The target is the lipopolysaccharide export system ATP-binding protein LptB, from the Terrabacteria group.

Target sequence: MDSILQIDNLTVSFNGFRAVNHVKTEIEKGEIRFFIGPNGAGKTTLLDAICGRVKPQSGQVLFSGNLDVTRYSEHEIVNIGIGRKFQVPSVFAHMSVYENMELAVVKDRSLYSSIFHKLNNEQRERIEDILVTIGLYEKRLNTPKALSHGEKQWLEIGMLLAQEPKLMLLDEPVAGMGRSETDVTGKLLEKIARNCTIIVVEHDMEFVKDYATKVTVLHEGAILDEGSVSEVQSNQKVIDVYLGRGGEGECLM

Starting minibinder sequence: MRELSEEERERALRLLGSLPTPDPAESARQANRLLDVLLGGPDDFFEADNAADVRAVLRIGAAFVYALVRDFGFDRQELVQRMNEAVERAQ

Structure prediction before any mutation:
Amino acid sequence: MDSILQIDNLTVSFNGFRAVNHVKTEIEKGEIRFFIGPNGAGKTTLLDAICGRVKPQSGQVLFSGNLDVTRYSEHEIVNIGIGRKFQVPSVFAHMSVYENMELAVVKDRSLYSSIFHKLNNEQRERIEDILVTIGLYEKRLNTPKALSHGEKQWLEIGMLLAQEPKLMLLDEPVAGMGRSETDVTGKLLEKIARNCTIIVVEHDMEFVKDYATKVTVLHEGAILDEGSVSEVQSNQKVIDVYLGRGGEGECLM
Amino acid sequence: MRELSEEERERALRLLGSLPTPDPAESARQANRLLDVLLGGPDDFFEADNAADVRAVLRIGAAFVYALVRDFGFDRQELVQRMNEAVERAQ
């Protein structure tokens, strides 16, 4: 399968601390890749480097063959087709669900196209299809104040989908969700993965077990293990890192 | 948050000044206040007399957020938060 993202020898430093330390991996088109590990393992910093929020000290990140994303600004990378959802939802709280989608669906970044462009039939169908996909069609005229935390997360994912990204970067998308909402989110990601590559940063192995195509374990900024869920779960080095961290006796796997 | 130069501010305001409105002079004043709020200026109340005007101000504000992110490289999350907070204080 073709690789959509190639991370080669990537190092990100802050004041001499290597938050990401010589990371090398490839993301295949259409997969759902989970990056996991204890807090401080470098997960968010890795996403920040891919989306242009931070610049690496060394290495490169190649998108769609040979486009080196480290040479672009954060807002330019969005136009290339890499969409980022941060942990906290970023939606216009006083505009309806549908209005948030209208603003997101317009790819032309001119001011006139953003708010005064009449949607064509194709754009309207995409908004409605996305609203059905994320489970918010019946609430499309409500404002986000009427939405649960999980529903706001789904709205932001829908807004990203409206921009038709090739690669989605999701930072702890199930944080603060109960089991029912977590499962709905996982099934949503499986639907999205049919047409989009997804990288998810998470801490919770229960979600990873159900929805990951492939798992990469980060520890102290470096890759500790990478493979299927079952391969990673059985790796004693991975188990030891989670047990050795705080001595809390948690069963990770 | 970085400051806009006078030239950059003028360009941003010209984009908004071309928007449809019943009162172009009032729209220009509101756009200027909104730009100030988004860029870290005084947290002034949005001045709108009815529900239709409030919605127009909200759509203009959202358009400013997209333009500031796209053309000037501002952080989307920070601007969306500022807009939401400003609107909430006005209610």

Every structure and binding effect described here is predicted by computation rather than measured.

## Positions 20 and 84

In the binder, p.Pro20Leu + p.Asn84Trp is a large predicted loss for binding. In the starting design, which serves as the first reference, Pro20 rests against target Phe116, and Asn84 hydrogen-bonds to the target backbone at Val91 and Ala93. The variant cannot be placed reliably. A bulky indole probably cannot reproduce the amide's bonds, although either mutation could contribute.

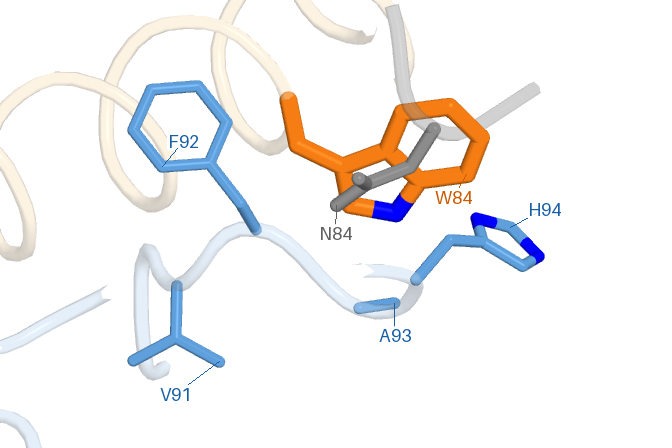
The p.Asn84Trp site, overlaid on the reference pose, with the old side chain gray, the new one orange and target Val91 to His94 blue. Throughout, dashed lines are the polar contacts of just the one model drawn; a bond that most other predictions lack is treated as absent in the text.

## Positions 66 and 76

Against the reference, the p.Tyr66Glu + p.Arg76Leu variant is predicted to bind far more weakly. Binder Tyr66 normally covers target Phe92 and Leu103, while Arg76 hydrogen-bonds to target Ser90. No dependable pose emerges after the change. Placing a carboxylate against that hydrophobic surface is a plausible cause.

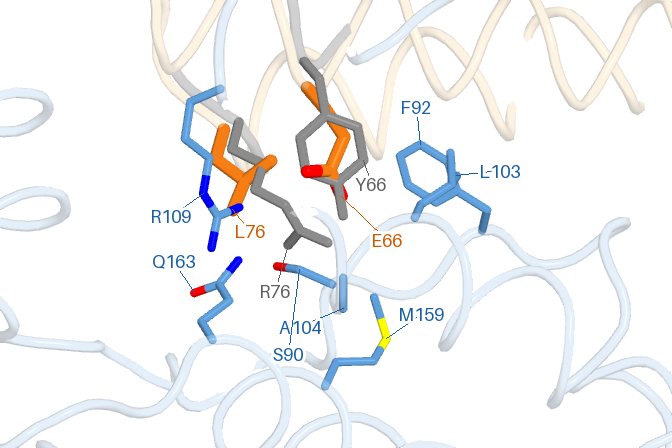
The p.Tyr66Glu + p.Arg76Leu sites with target Ser90, Phe92, Leu103 and Arg109.

## Positions 55, 66, 77 and 87

The computed affinity of p.Arg55Lys + p.Tyr66Trp + p.Gln77Phe + p.Val87Thr decreases. Lys55 preserves the salt bridge to target Glu99, and Thr87 still meets target His94. Trp66, however, leaves target Phe92 and Leu103 for Arg109. Phe77 touches target Val88 but gives up glutamine's hydrogen bond to that backbone and its contact with target Phe86.

Elsewhere, binder Arg70 gains a hydrogen bond to target Ser114, and binder Arg59 loses its bridge to target Glu99. The losses appear to outweigh the gains.

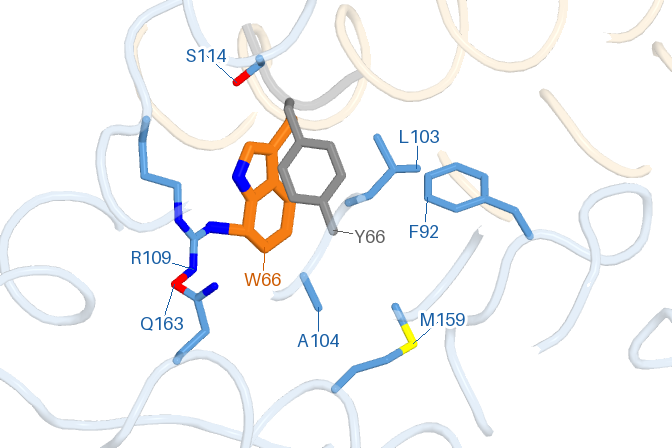
The p.Tyr66Trp site with target Phe92, Leu103, Arg109 and Ser114.

## Positions 16, 69, 76 and 77

Following p.Leu16Phe + p.Val69Ser + p.Arg76Pro + p.Gln77Ser, the modelled complex shows severely impaired binding. In the reference, binder Arg76 and Gln77 hydrogen-bond to target Ser90 and Val88; the variant's placement is uncertain. Proline may distort the start of helix 5, and serine may be too short to replace glutamine.

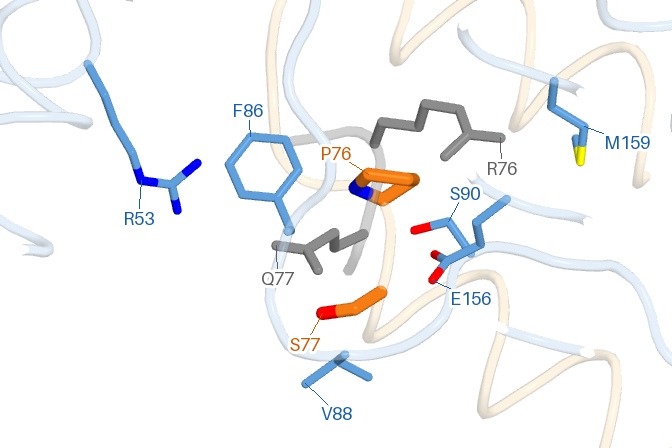
The p.Arg76Pro + p.Gln77Ser sites with target Phe86, Val88 and Ser90.

## Positions 75, 83, 84 and 88

With p.Asp75Tyr + p.Met83Phe + p.Asn84Val + p.Glu88Thr, the binder is predicted to underperform the reference by a wide margin. The mutations remove both the carboxylate that pairs with target Arg53 and the amide that recognizes the backbone of target Val91 and Ala93. They also enlarge a side chain lying on target Phe92. Any of these could explain why no convincing pose is found.

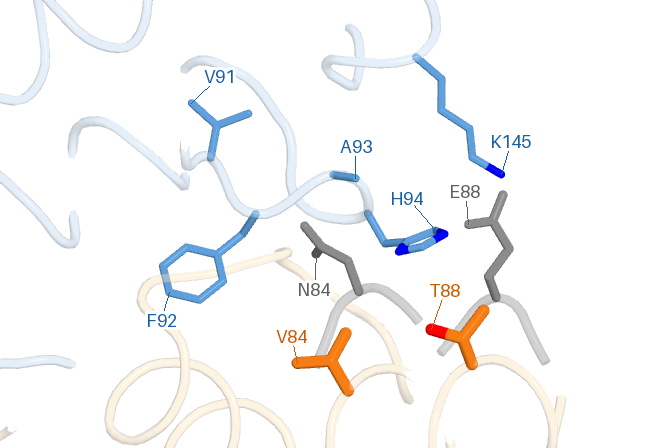
The p.Asn84Val + p.Glu88Thr sites, overlaid on the reference pose, with target Val91 to His94 and Lys145.

## Position 69

Variant p.Val69Met behaves in the prediction as a compromised binder. Val69 only grazes target His75, yet replacing it leaves the pose uncertain. So slight a contact does not explain the result, though the longer side chain may fit poorly.

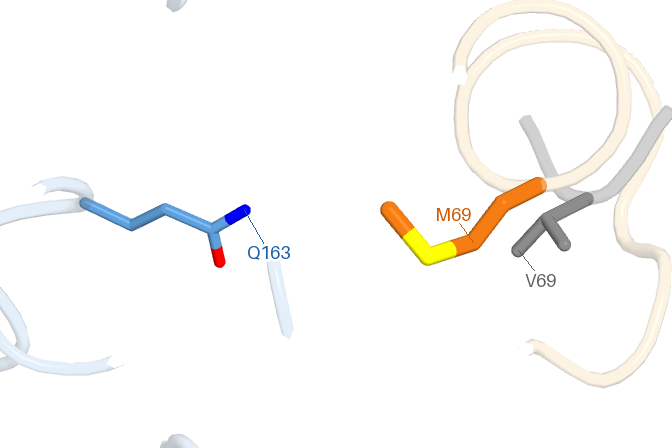
The p.Val69Met site with target Gln163.

## Positions 62 and 76

The pair p.Ala62Gln + p.Arg76Phe is a predicted gain for binding and becomes the reference. Gln62 meets target Phe92, Met95 and Leu103 as alanine does, with more side chain available for packing. Phe76 exchanges arginine's hydrogen bonds to target Ser90 for packing against Ser90 and Phe92. Those bonds are evidently dispensable here. Fuller burial of target Phe92 may explain the gain, but neither mutation can be credited alone.

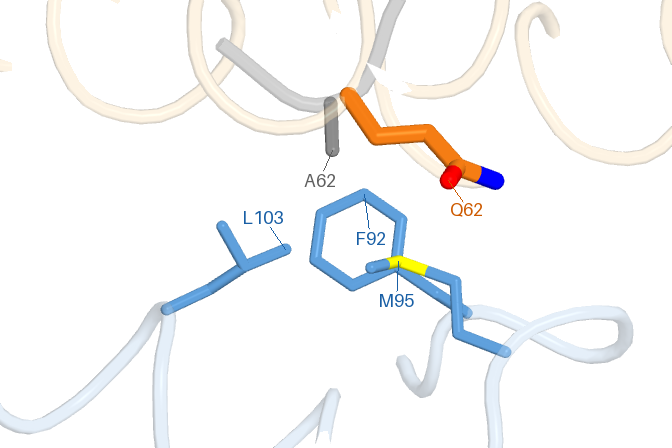
The p.Ala62Gln site with target Phe92, Met95 and Leu103.

## Position 69 again

Compared with the new reference, p.Val69Ile is expected to bind much more weakly. Valine's glancing contact with target His75 gives way to an unreliable pose, although isoleucine adds just one methylene group. Together with the methionine result, this suggests little room for growth, a constraint the contacts themselves do not reveal.

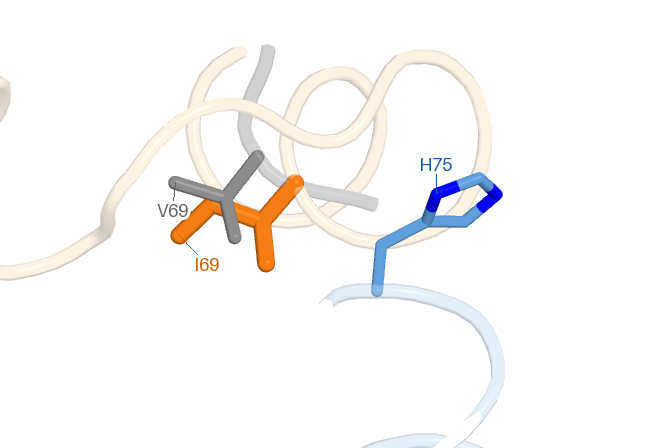
The p.Val69Ile site with target His75.

## Positions 15, 16, 69 and 75

The predicted affinity of p.Leu15Lys + p.Leu16Met + p.Val69Ile + p.Asp75Ala falls sharply. In the reference, both leucines lie near target Leu111, and Asp75 pairs with target Arg53, which alanine cannot do. The variant has no trustworthy pose. Since p.Val69Ile is damaging alone, little can be concluded about its companions.

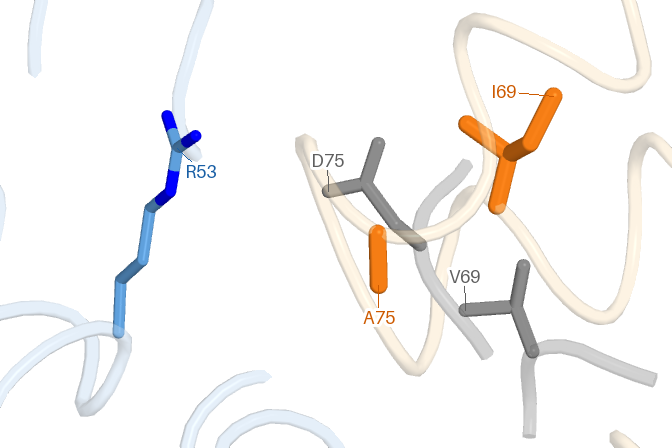
The p.Val69Ile + p.Asp75Ala sites with target Arg53.

## Position 37

Following p.Val37Ile, the modelled complex shows essentially unchanged binding. Neither side chain at this helix 2 position makes a lasting target contact. Binder Asn84 loses its packing against target Phe92 at no apparent cost. The mutation is not carried forward.

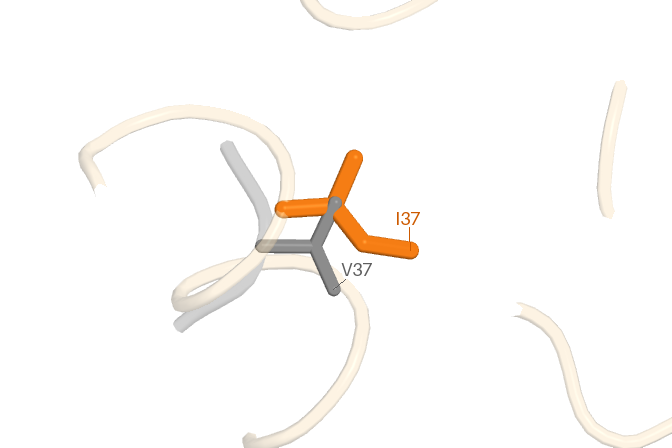
The p.Val37Ile site, with no target residue close enough to draw.

## Positions 15 and 16

With p.Leu15Val + p.Leu16Met, the binder is predicted to perform like the reference. On helix 1, position 15 trades a faint contact with target Leu111 for packing against target Tyr112, while position 16 lets go of Leu111. The changes may offset each other or simply matter little. The reference is retained.

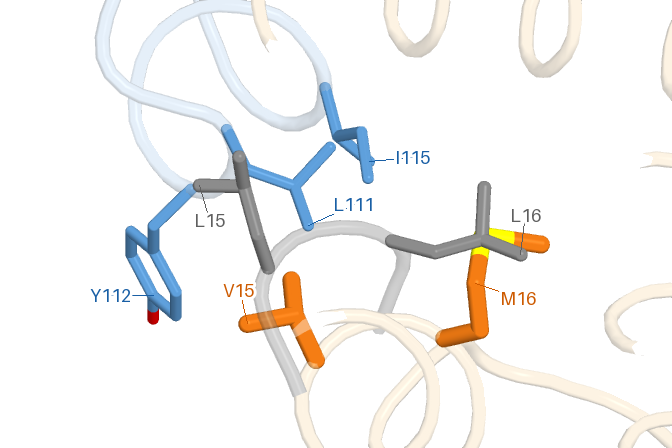
The p.Leu15Val + p.Leu16Met sites, with the old binder overlaid on the new pose, beside target Leu111, Tyr112 and Ile115.

## Position 77

Variant p.Gln77Trp is modelled as a severely compromised binder. Gln77 lies against target Phe86 and Ser90 and hydrogen-bonds to the backbone of target Val88; with tryptophan, no reliable arrangement is found. As the earlier phenylalanine variant also suggests, this site seems to need a slim polar side chain more than aromatic bulk.

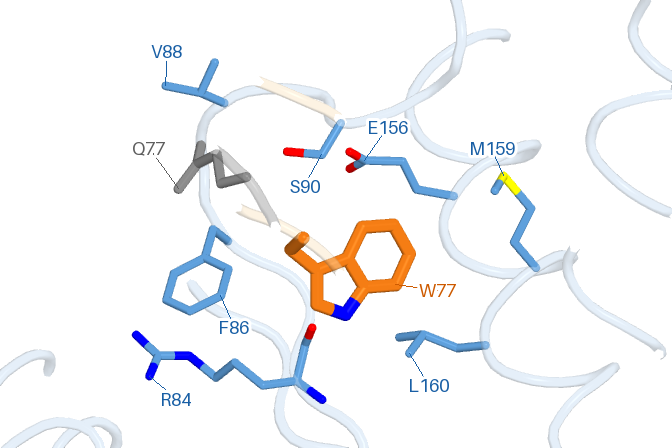
The p.Gln77Trp site with target Phe86, Val88 and Ser90.

## Position 82

The mutation p.Arg82Phe is a computed gain for binding and joins the reference. Neither residue at this helix 5 position engages the target steadily, but binder Leu39 now reaches target Leu111, and binder Glu88 meets target His94. The benefit is presumably indirect, perhaps through altered packing of the binder's helices.

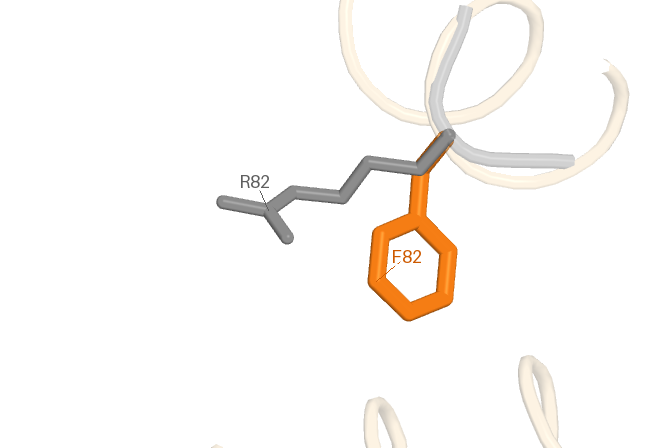
The p.Arg82Phe site, with no target residue near enough to show.

## Positions 38, 45, 58 and 59

Relative to that reference, p.Leu38Gly + p.Phe45Tyr + p.Leu58Lys + p.Arg59Val is predicted to bind far more weakly. Tyr45 keeps the contact with target Phe116, but Gly38 nearly loses target Leu111. On helix 4, Lys58 abandons target His94 and Met95, and Val59 forfeits the salt bridge to target Glu102.

Binder Ile60 gains contact with target Ile115, while binder Gln62 loses a hydrogen bond to the backbone of target Glu99 and binder Gln77 leaves target Ser90. Lost hydrophobic cover and charge pairing probably both contribute.

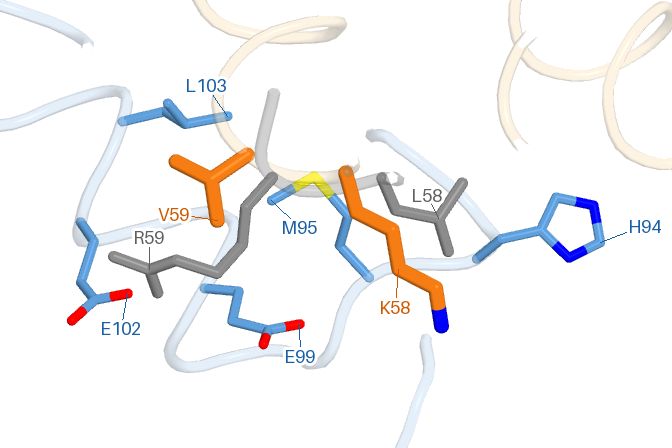
The p.Leu58Lys + p.Arg59Val sites with target His94, Met95, Glu99, Glu102 and Leu103.

## Positions 11, 20, 43 and 51

The predicted affinity of p.Arg11Glu + p.Pro20Phe + p.Asp43His + p.Ala51Phe increases, and all four mutations are kept. None of these positions holds a steady target contact in either the reference or the variant. Binder Met83 regains packing against target Phe92. Meanwhile, binder Arg70 loses a hydrogen bond to the backbone of target Arg109, and binder Gln77 and Glu88 lose packing against target Ser90 and His94, respectively. These shifts do not clearly account for the gain.

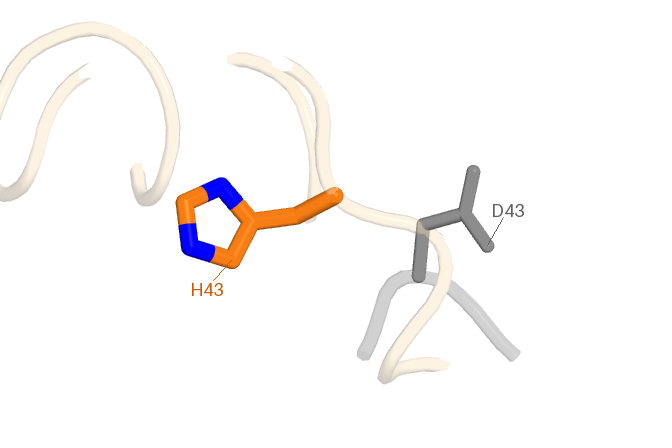
The p.Asp43His site, with no target residue within drawing range.

## What the predictions favor

The best design carries p.Arg11Glu + p.Pro20Phe + p.Asp43His + p.Ala51Phe + p.Ala62Gln + p.Arg76Phe + p.Arg82Phe. It is predicted to bind far better than the start, with a confidently modelled interface.

Final sequence: MRELSEEEREEALRLLGSLFTPDPAESARQANRLLDVLLGGPHDFFEADNFADVRAVLRIGQAFVYALVRDFGFDFQELVQFMNEAVERAQ

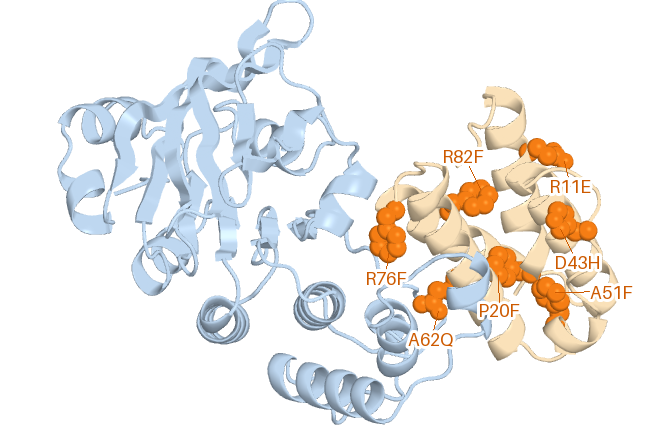
The final complex, with the target pale blue, the binder pale orange and side chains that differ from the start as orange spheres.

The predictions favor an interface carried by binder helices 4 and 5. Target Phe92 is enclosed by binder Gln62, Val65, Tyr66, Phe76, Val80 and Met83, mostly aliphatic or aromatic side chains, and binder Leu58 extends this cover to target His94 and Met95. Binder Leu35, Phe45, Phe46, Ala63, Phe64 and Ala67 meet a second hydrophobic patch spanning target Leu111 to Phe116.

Around this packing, the favored groups are polar. Amides at binder positions 77 and 84 hydrogen-bond to the target's loop backbone. Positive charges at 55 and 59 face target Glu99 and Glu102, and carboxylates at 75 and 88 face target Arg53 and Lys145.

The predictions disfavor enlarging binder Val69 or placing tryptophan at 77. Less certainly, because those mutations come in groups, they also disfavor charges at 58 and 66 and replacement of Arg59 or Asn84. Positions outside the interface deserve attention too, since binder Phe82 improves predicted binding without any steady target contact.